Swaps on a Minibinder Against a Viral Minor Tail Protein

The surface that the binder covers has three parts: a helix offering mostly greasy side chains, neighbouring strands with a greasy, partly aromatic face, and a connecting loop that brings a tyrosine beside a positive charge. It belongs to a minor tail protein from a virus, possibly just one domain of it. The binder is an 81-residue minibinder that lays its second and third helices across this patch. Everything below, structures and outcomes alike, is a prediction model's reading of the interface; nothing was measured at the bench.

Target sequence: MAVFKKTEIVDGRQFTGGAQNGTNLVQWILSGGGQAMWYSAYRKAPESIVLNRSISPLGFDKVYVGDWIIRKQDGEFIALRPQDLDSEGYEIQ
Starting binder sequence: DEEEESLEEILKRIAKMSKKDRRFVLAFIAIFFEIKPEDDDIDKKEFMEYMKKLLKKNGKMQGIDPEVVEVVLAFAKILLQ

A model of the two together, with the target as the first chain:
Amino acid sequence: MAVFKKTEIVDGRQFTGGAQNGTNLVQWILSGGGQAMWYSAYRKAPESIVLNRSISPLGFDKVYVGDWIIRKQDGEFIALRPQDLDSEGYEIQ
Amino acid sequence: DEEEESLEEILKRIAKMSKKDRRFVLAFIAIFFEIKPEDDDIDKKEFMEYMKKLLKKNGKMQGIDPEVVEVVLAFAKILLQ
Repeated sequence: MAVFKKTEIVDGRQFTGGAQNGTNLVQWILSGGGQAMWYSAYRKAPESIVLNRSISPLGFDKVYVGDWIIRKQDGEFIALRPQDLDSEGYEIQ
Repeated sequence: DEEEESLEEILKRIAKMSKKDRRFVLAFIAIFFEIKPEDDDIDKKEFMEYMKKLLKKNGKMQGIDPEVVEVVLAFAKILLQ
């Protein structure tokens, strides 16, 4: 019985905030076949990117400043908080 | 009439939309509840202007027909009553 390990390199981008960064991330997601919207801050709500995901309970995940958006090898976009990168098996190159 | 669409008229227009356009409407309505004001002192007109700007910008980026954006705004206005 053999055990194998495969390492994959993927494109990940950090949401750093602001309309330009936020809309650039949305355009990147759209060009890759994903769906997302950028929302500016309003009163109590901080700015966010809403990443549409059918697997999420609400059909989307919220991405806040500091979080990473990763395009997986299968083309799916996911979001991870920086503290979750290691536990999810991601290493910044 | 021309002044204000009823909820029934809005729903009929949504039902005739493409699958892509209906997904845009659904996603926006779901998120509308995540960012709508919870405070009683928030001006509804101010909030609608904020939503109008975001919806038009996102609709443009996604290539959504401006008439679809207007339908979502009409729906949001009813939801804010």

In the starting model, the binder's second helix sets Phe24 and Ala27 on the target's Met37, Phe28 on Tyr39, and Ile31 among Tyr39, Val50 and Phe60. The third helix reaches the target's loop with Glu46, Phe47 and Tyr50, and its helix with Lys57, Met61 and Gln62. Between these, Asn58 bonds to the backbone of the target's Trp38. Each candidate below is compared with the running best, which at first is this starting design.

1. How does a candidate with D43Q and F47I stack up against the running best on binding? Prediction: Behind it. The starting design stays in place. In the binder, Asp43 sits in the loop before the third helix, lightly touching the target's Tyr42 and Arg43, while Phe47, on that helix, packs against Tyr42. With both swaps, the model no longer places the interface with confidence. A likely reason is that the pair removes a negative charge near Arg43 and an aromatic ring beside Tyr42.

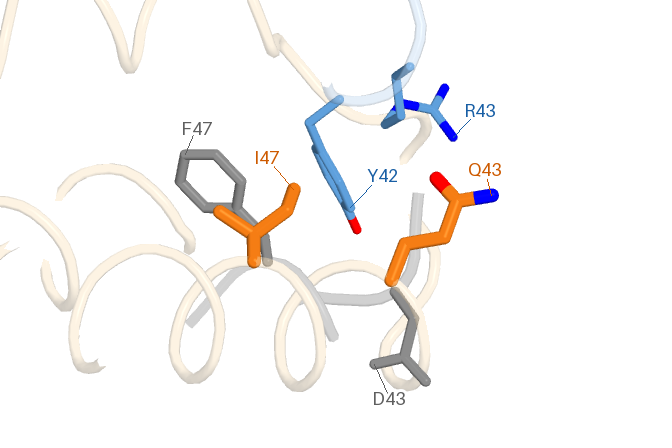
Close-up of D43Q and F47I, with the old side chains in gray, the new ones in orange and the target's Tyr42 and Arg43 in blue. These views use one predicted model apiece and draw its polar contacts as dashes; only those that persist from model to model count as bonds in the text.

2. Would a candidate with F28M, A30Y and N58M bind the target weaker than the running best, or stronger? Prediction: Weaker, most likely. The starting design is kept again. On the second helix, Phe28 packs on the target's Tyr39 and Ala30 lies lightly against Phe60. On the third, Asn58 packs on Met37 and its side chain hydrogen-bonds to the backbone of Trp38. None of these contacts can be read reliably in the new model. Methionine cannot replace asparagine's hydrogen bond, which may contribute, though the three swaps are not separated.

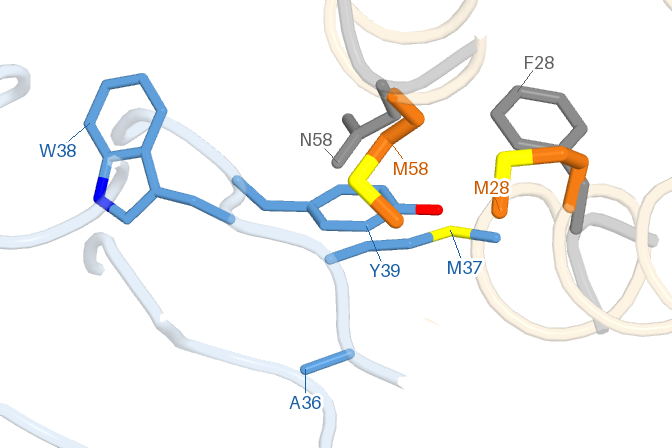
Close-up of N58M and F28M, with the variant laid onto the earlier design's pose, near the target's Ala36, Met37, Trp38 and Tyr39.

3. Is the pair A27N and K36A deleterious to binding of the target? Prediction: No; it is advantageous. Both swaps carry forward into a new running best. Ala27, on the second helix, only packs on the target's Met37. Asn27 packs on Met37 and Val50, and hydrogen-bonds to Tyr39, Asn52 and the backbone of Val50. Position 36, in the loop after that helix, has no steady contact either way. Elsewhere the binder's Leu26 gains Leu58, while Glu46 loses a hydrogen bond to Tyr42. The gain plausibly comes from asparagine's polar side chain bonding where alanine cannot.

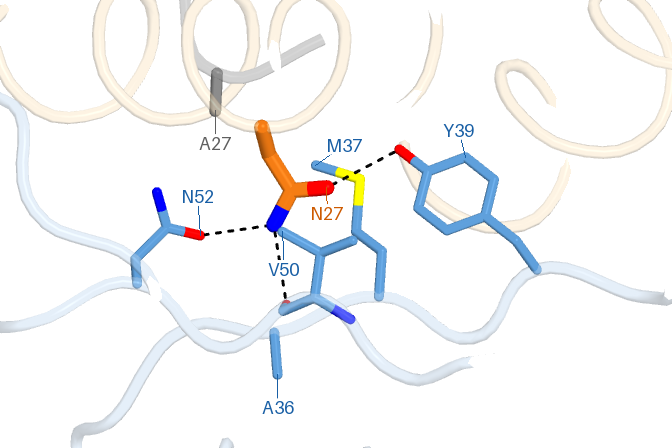
Close-up of A27N beside the target's Ala36, Met37, Tyr39, Val50 and Asn52.

4. Is the pair L26F and F47L expected to increase the affinity of the binder for the target? Prediction: No; a decrease is expected. The running best is unchanged. Leu26, on the second helix, packs on the target's Leu58, but Phe26 finds no steady partner. On the third helix, Leu47 still packs on Tyr42 but loses the backbone hydrogen bond that Phe47 makes to it. The binder's Asn27 also drops its bond to Tyr39, and Arg23 trades Gln35 and Asn52 for Ser56 and Pro57. Phenylalanine may simply be too large for leucine's place at 26.

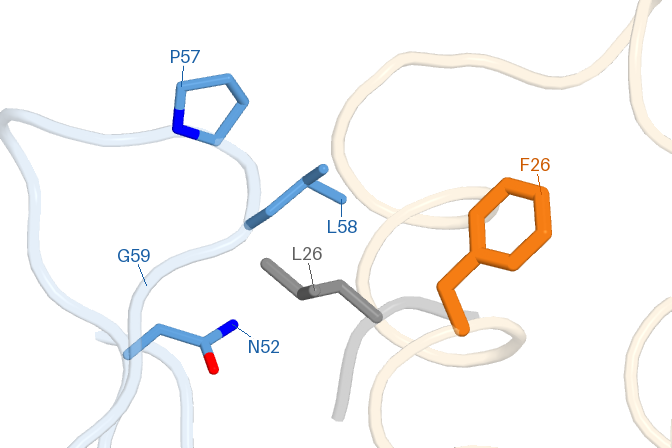
Close-up of L26F near the target's Asn52, Pro57, Leu58 and Gly59.

5. Is binding gained or reduced with R23I, N27F and K45D together? Prediction: Reduced. None of the three is kept. On the second helix, Arg23 loses its contacts with the target's Gln35 and Asn52 on becoming isoleucine. Phe27 packs widely, over Gln35, Ala36, Met37, Val50, Asn52 and Phe60, but gives up every hydrogen bond that Asn27 makes. Position 45, on the third helix, touches nothing steadily before or after. The inference is that added greasy packing does not repay the lost polar contacts.

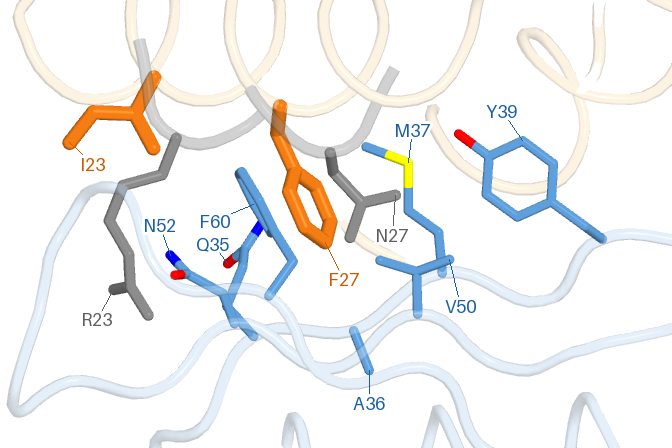
Close-up of N27F and R23I among the target's Gln35, Ala36, Met37, Tyr39, Val50, Asn52 and Phe60.

6. How does a candidate with R23Y and F47L stack up against the running best on binding? Prediction: Behind it. The running best stands. Arg23, near the start of the second helix, hydrogen-bonds to the target's Gln35 and, through its backbone, to Asn52; Tyr23 packs on Pro57 instead. Leu47 keeps its packing on Tyr42 but not the backbone bond. Asn27 loses its hydrogen bonds to Tyr39 and the backbone of Val50, while the binder's Asp39 gains a salt bridge with Arg43. The lost polar contacts probably outweigh that gain.

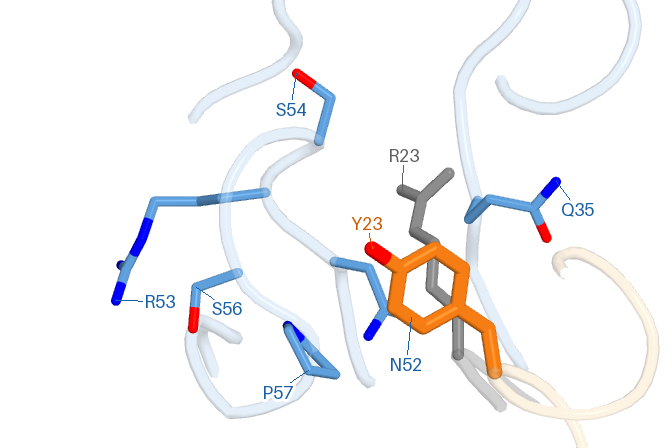
Close-up of R23Y near the target's Gln35, Asn52, Arg53, Ser54, Ser56 and Pro57.

7. Would a candidate with D43F and F47Y bind the target weaker than the running best, or stronger? Prediction: Much weaker, most likely. Neither swap is retained. In the running best, the binder's Asp43 forms a salt bridge with the target's Arg43, and Phe47 packs on Tyr42 and bonds to it through its backbone. The new model gives no trustworthy placement for either replacement. Phenylalanine has no charge to offer Arg43, a plausible part of the loss, but F47Y came along too.

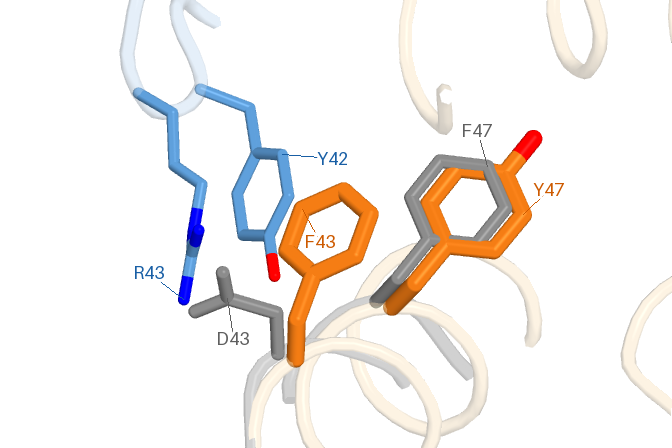
Close-up of D43F and F47Y beside the target's Tyr42 and Arg43.

8. Is the pair L54M and Q62H deleterious to binding of the target? Prediction: No; it is advantageous. Both join the running best. Midway along the third helix, Leu54 packs on the target's Tyr39 alone, whereas Met54 reaches Trp38, Tyr39 and Ser40. Further along, Gln62 gives up a hydrogen bond to Gln35 and packing on Met37 as it becomes histidine, but His62 keeps Leu30 and the bond to the backbone of Ala36. Methionine's long, flexible side chain may account for the wider contact at 54, though the two swaps are not tested apart.

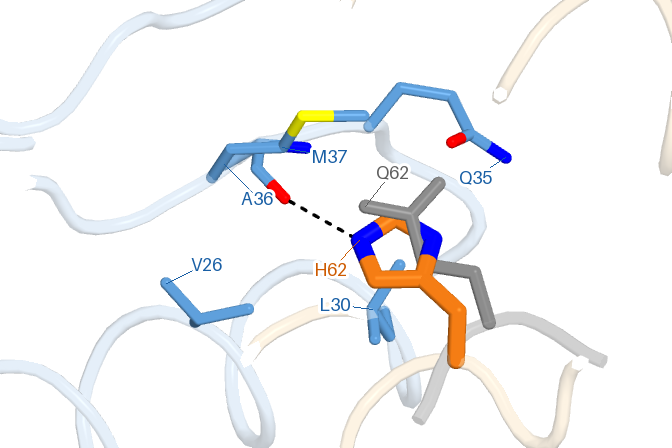
Close-up of Q62H near the target's Val26, Leu30, Gln35, Ala36 and Met37.

9. Is the pair A30I and M61Y expected to increase the affinity of the binder for the target? Prediction: No; a decrease is expected. The running best holds. On the second helix, position 30 packs on the target's Phe60 with either side chain. On the third, Met61 packs on Thr23 and Val26, while Tyr61 keeps Thr23 but exchanges Val26 for Gln27. The binder's Glu46 also loses its packing on Tyr42. Giving up a greasy neighbour for a polar one may be part of the cost.

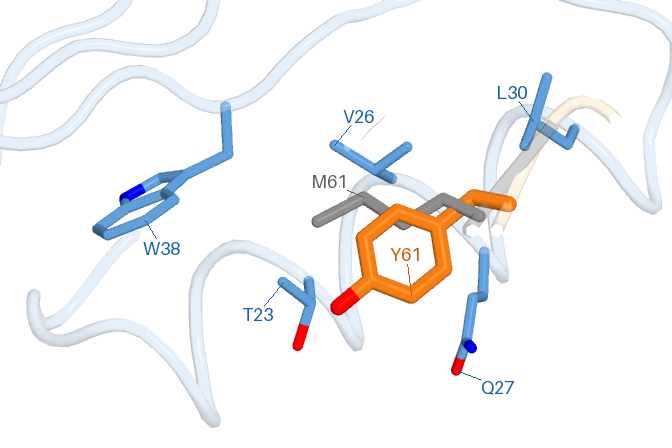
Close-up of M61Y near the target's Thr23, Val26, Gln27, Leu30 and Trp38.

10. Is binding gained or reduced with F47M, Y50F and M54F together? Prediction: Reduced, and by a wide margin. All three are dropped. They line the third helix where it meets the target's loop and strand: Phe47 packs on Tyr42, Tyr50 packs there too and hydrogen-bonds to the backbone of Ser40, and Met54 covers Trp38, Tyr39 and Ser40. The new model offers no dependable contacts. Phenylalanine at 50 lacks the hydroxyl needed for tyrosine's bond, one possible factor among three changes.

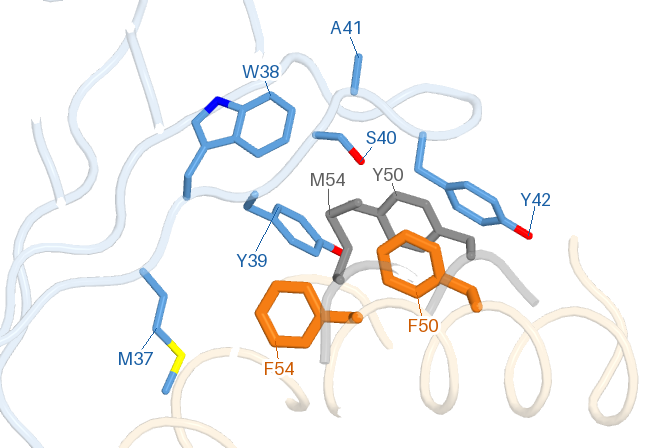
Close-up of M54F and Y50F near the target's Met37, Trp38, Tyr39, Ser40, Ala41 and Tyr42.

11. How does a candidate with I42L, E46K and M54L stack up against the running best on binding? Prediction: Far behind it. The running best remains as it was. Ile42, in the loop, only grazes the target's Tyr42 and Arg43, and Leu42 loses even that. On the third helix, Glu46 packs on Tyr42, but Lys46 makes only slight contact. Leu54 keeps Trp38 and Tyr39 and lets go of Ser40. Lysine's positive charge near Arg43 is a likely source of repulsion, though its share of the loss is unknown.

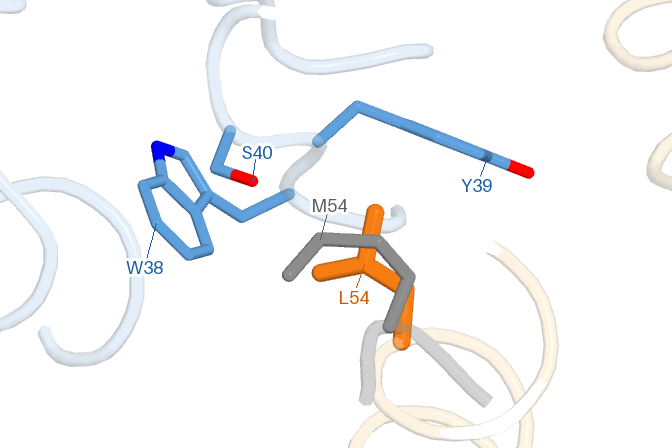
Close-up of M54L beside the target's Trp38, Tyr39 and Ser40.

12. Would a candidate with F24Y and A30G bind the target weaker than the running best, or stronger? Prediction: Much weaker, most likely. Both swaps are set aside. On the second helix, Phe24 packs on the target's Met37, but Tyr24 only brushes Gln35. Gly30 keeps a faint touch on Phe60, where Ala30 packs properly. The disturbance spreads: the binder's Glu34 loses its salt bridge with Lys62, and Met54 loses Trp38 and Ser40. Tyrosine's added hydroxyl may suit greasy Met37 poorly.

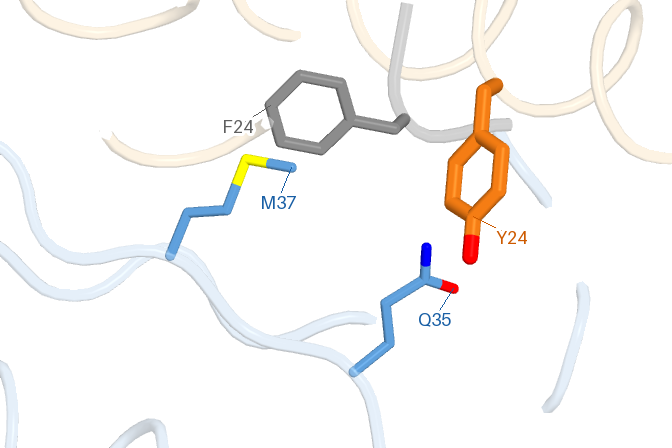
Close-up of F24Y near the target's Gln35 and Met37.

13. Is the set I35F, E46L and H62E deleterious to binding of the target? Prediction: Yes, deleterious. The running best is retained. At the end of the second helix, position 35 packs on the target's Ala45 before and after. On the third helix, Leu46 barely reaches Tyr42, where Glu46 packs. Glu62 packs on Leu30 and Met37 but loses His62's hydrogen bond to the backbone of Ala36. That missing bond is a reasonable suspect, shared with the weakened contact at 46.

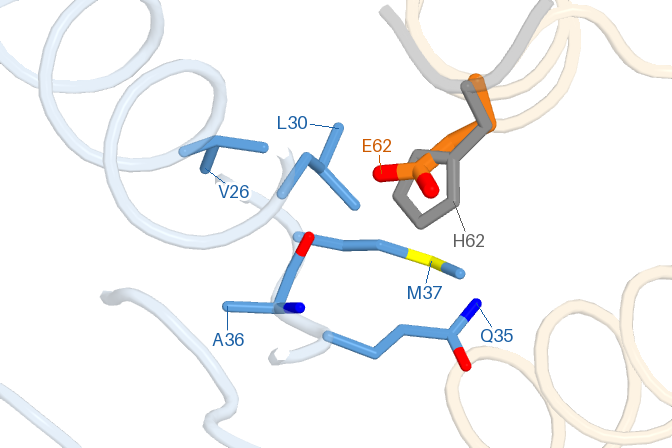
Close-up of H62E near the target's Val26, Leu30, Gln35, Ala36 and Met37.

14. Is the pair Y50D and H62V expected to increase the affinity of the binder for the target? Prediction: No; a large decrease is expected. Neither is carried on. On the third helix, Asp50 packs on the target's Tyr42 and hydrogen-bonds to it, but no longer bonds to the backbone of Ser40 as Tyr50 does. Val62 packs on Leu30 and Met37 without His62's bond to the backbone of Ala36. Met54 also loses Trp38 and Ser40. Valine's side chain cannot hydrogen-bond, which fits the loss at 62.

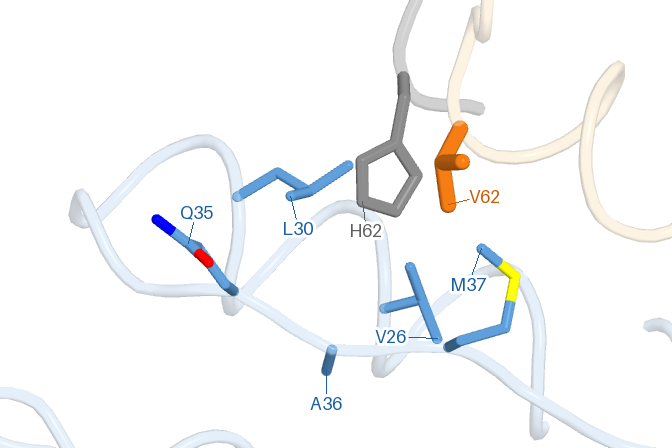
Close-up of H62V near the target's Val26, Leu30, Gln35, Ala36 and Met37.

15. Is binding gained or reduced with F28R and M54F together? Prediction: Reduced, strongly. The running best is unchanged. On the second helix, Phe28 lightly touches the target's Met37 and Tyr39, while Arg28 just grazes Asn52. On the third, Phe54 keeps all of Met54's partners: Trp38, Tyr39 and Ser40. Other contacts fall away, including the binder's Phe24 on Met37 and Glu34's salt bridge with Lys62. A charged arginine probably suits this greasy area badly; the contacts at 54 show no fault.

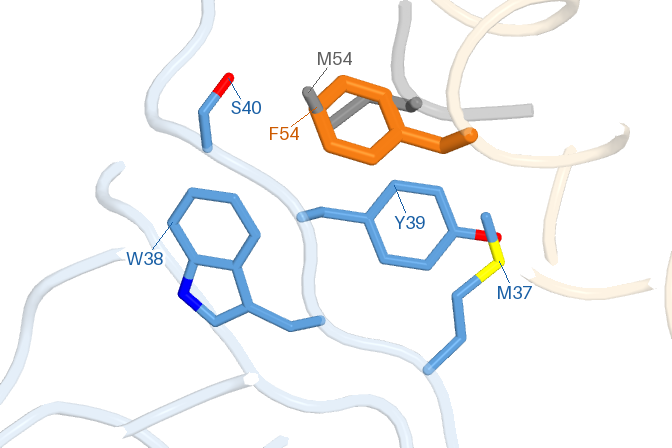
Close-up of M54F near the target's Met37, Trp38, Tyr39 and Ser40.

16. How does a candidate with F28M, F47W and Y50Q stack up against the running best on binding? Prediction: Far behind it. None of these swaps survives. In the running best, Phe28 on the second helix lightly touches the target's Met37 and Tyr39. On the third helix, Phe47 and Tyr50 both pack on Tyr42, and Tyr50 hydrogen-bonds to the backbone of Ser40. The altered interface cannot be placed with confidence. Glutamine at 50 removes an aromatic ring beside Tyr42, which may matter, but nothing here isolates it.

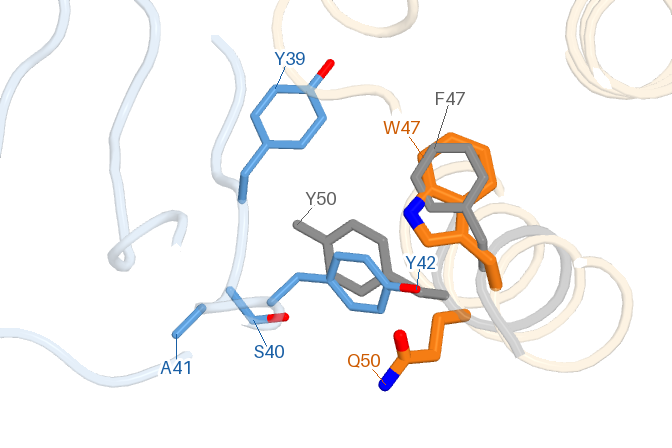
Close-up of Y50Q and F47W, with the variant laid onto the earlier design's pose, near the target's Tyr39, Ser40, Ala41 and Tyr42.

17. Would a candidate with Y50F and H62F bind the target weaker than the running best, or stronger? Prediction: Much weaker, most likely. The running best stays. Both positions are on the third helix, and both replacements still pack: Phe50 on the target's Ser40 and Tyr42, Phe62 on Leu30, Ala36 and Met37. What disappears is a pair of hydrogen bonds, from Tyr50 to the backbone of Ser40 and from His62 to the backbone of Ala36. Phenylalanine's side chain cannot make either, the likeliest explanation for the drop.

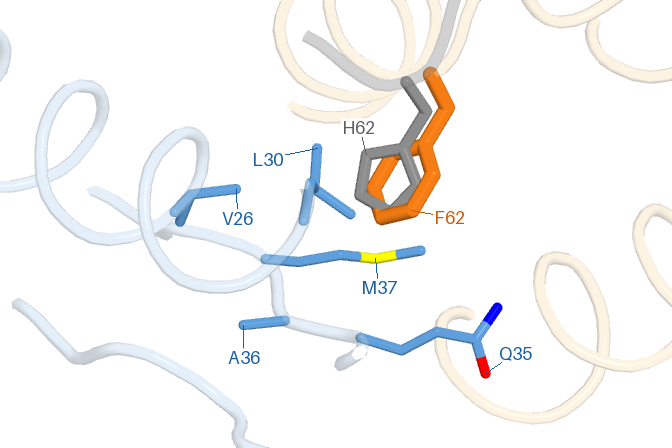
Close-up of H62F near the target's Val26, Leu30, Gln35, Ala36 and Met37.

18. Is the set R23I, I31T and F47L deleterious to binding of the target? Prediction: No; it is advantageous. All three enter the running best. On the second helix, Ile23 packs on the target's Gln35, where Arg23 just touches Pro57. Ile31 packs on Tyr39 and Val50; Thr31 packs on those plus Met37 and Phe60, and hydrogen-bonds to Tyr39. On the third helix, Leu47 has only slight contact with Tyr42. Threonine's hydroxyl offers a plausible benefit, but the three swaps are not separated.

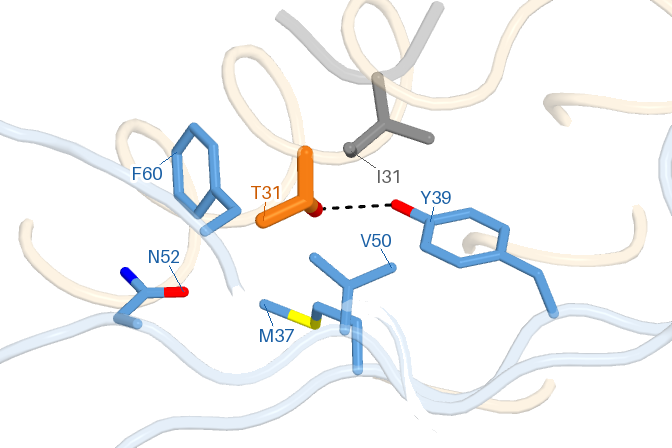
Close-up of I31T near the target's Met37, Tyr39, Val50, Asn52 and Phe60.

The last candidate is the overall best, predicted to bind far better than the starting design. It carries R23I, A27N, I31T, K36A, F47L, L54M and Q62H.

Final binder sequence: DEEEESLEEILKRIAKMSKKDRIFVLNFIATFFEIAPEDDDIDKKELMEYMKKMLKKNGKMHGIDPEVVEVVLAFAKILLQ

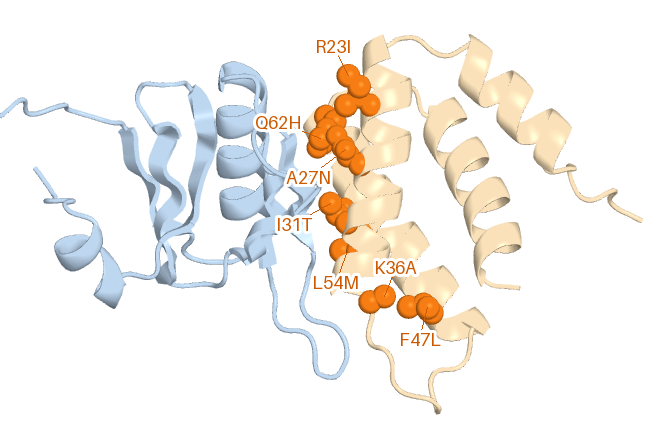
The whole final complex, with the target in pale blue, the binder in pale orange and the side chains that differ from the start shown as orange spheres.

What does this target want from a binder? The predictions favor greasy contact combined with well-placed hydrogen bonds. On the second helix, they favor phenylalanine at 24 and 28 against the target's Met37 and Tyr39, and small alanine at 30 beside Phe60. Asparagine at 27 and threonine at 31 add polar contacts along the same strands, though each arrived with other swaps.

On the third helix, Tyr50 and His62 look valuable for packing while bonding to the target's backbone at Ser40 and Ala36. Every replacement tried for either sits in a losing candidate, and wherever contacts could be read, that bond was gone. Asn58 does a similar job at Trp38, though its one replacement was tested in company. Methionine is favored at 54, but phenylalanine kept the same contacts in one losing candidate, so contacts alone don't explain the preference.

Near the target's Arg43, the predictions favor keeping acidic Asp43 and Glu46. Position 47 is less clear: leucine appears in both losing and winning sets, as does isoleucine at 23, so their value may depend on their partners. The main things to avoid are greasy bulk that costs a hydrogen bond, positive charge near Arg43, and charged side chains on the greasy strands.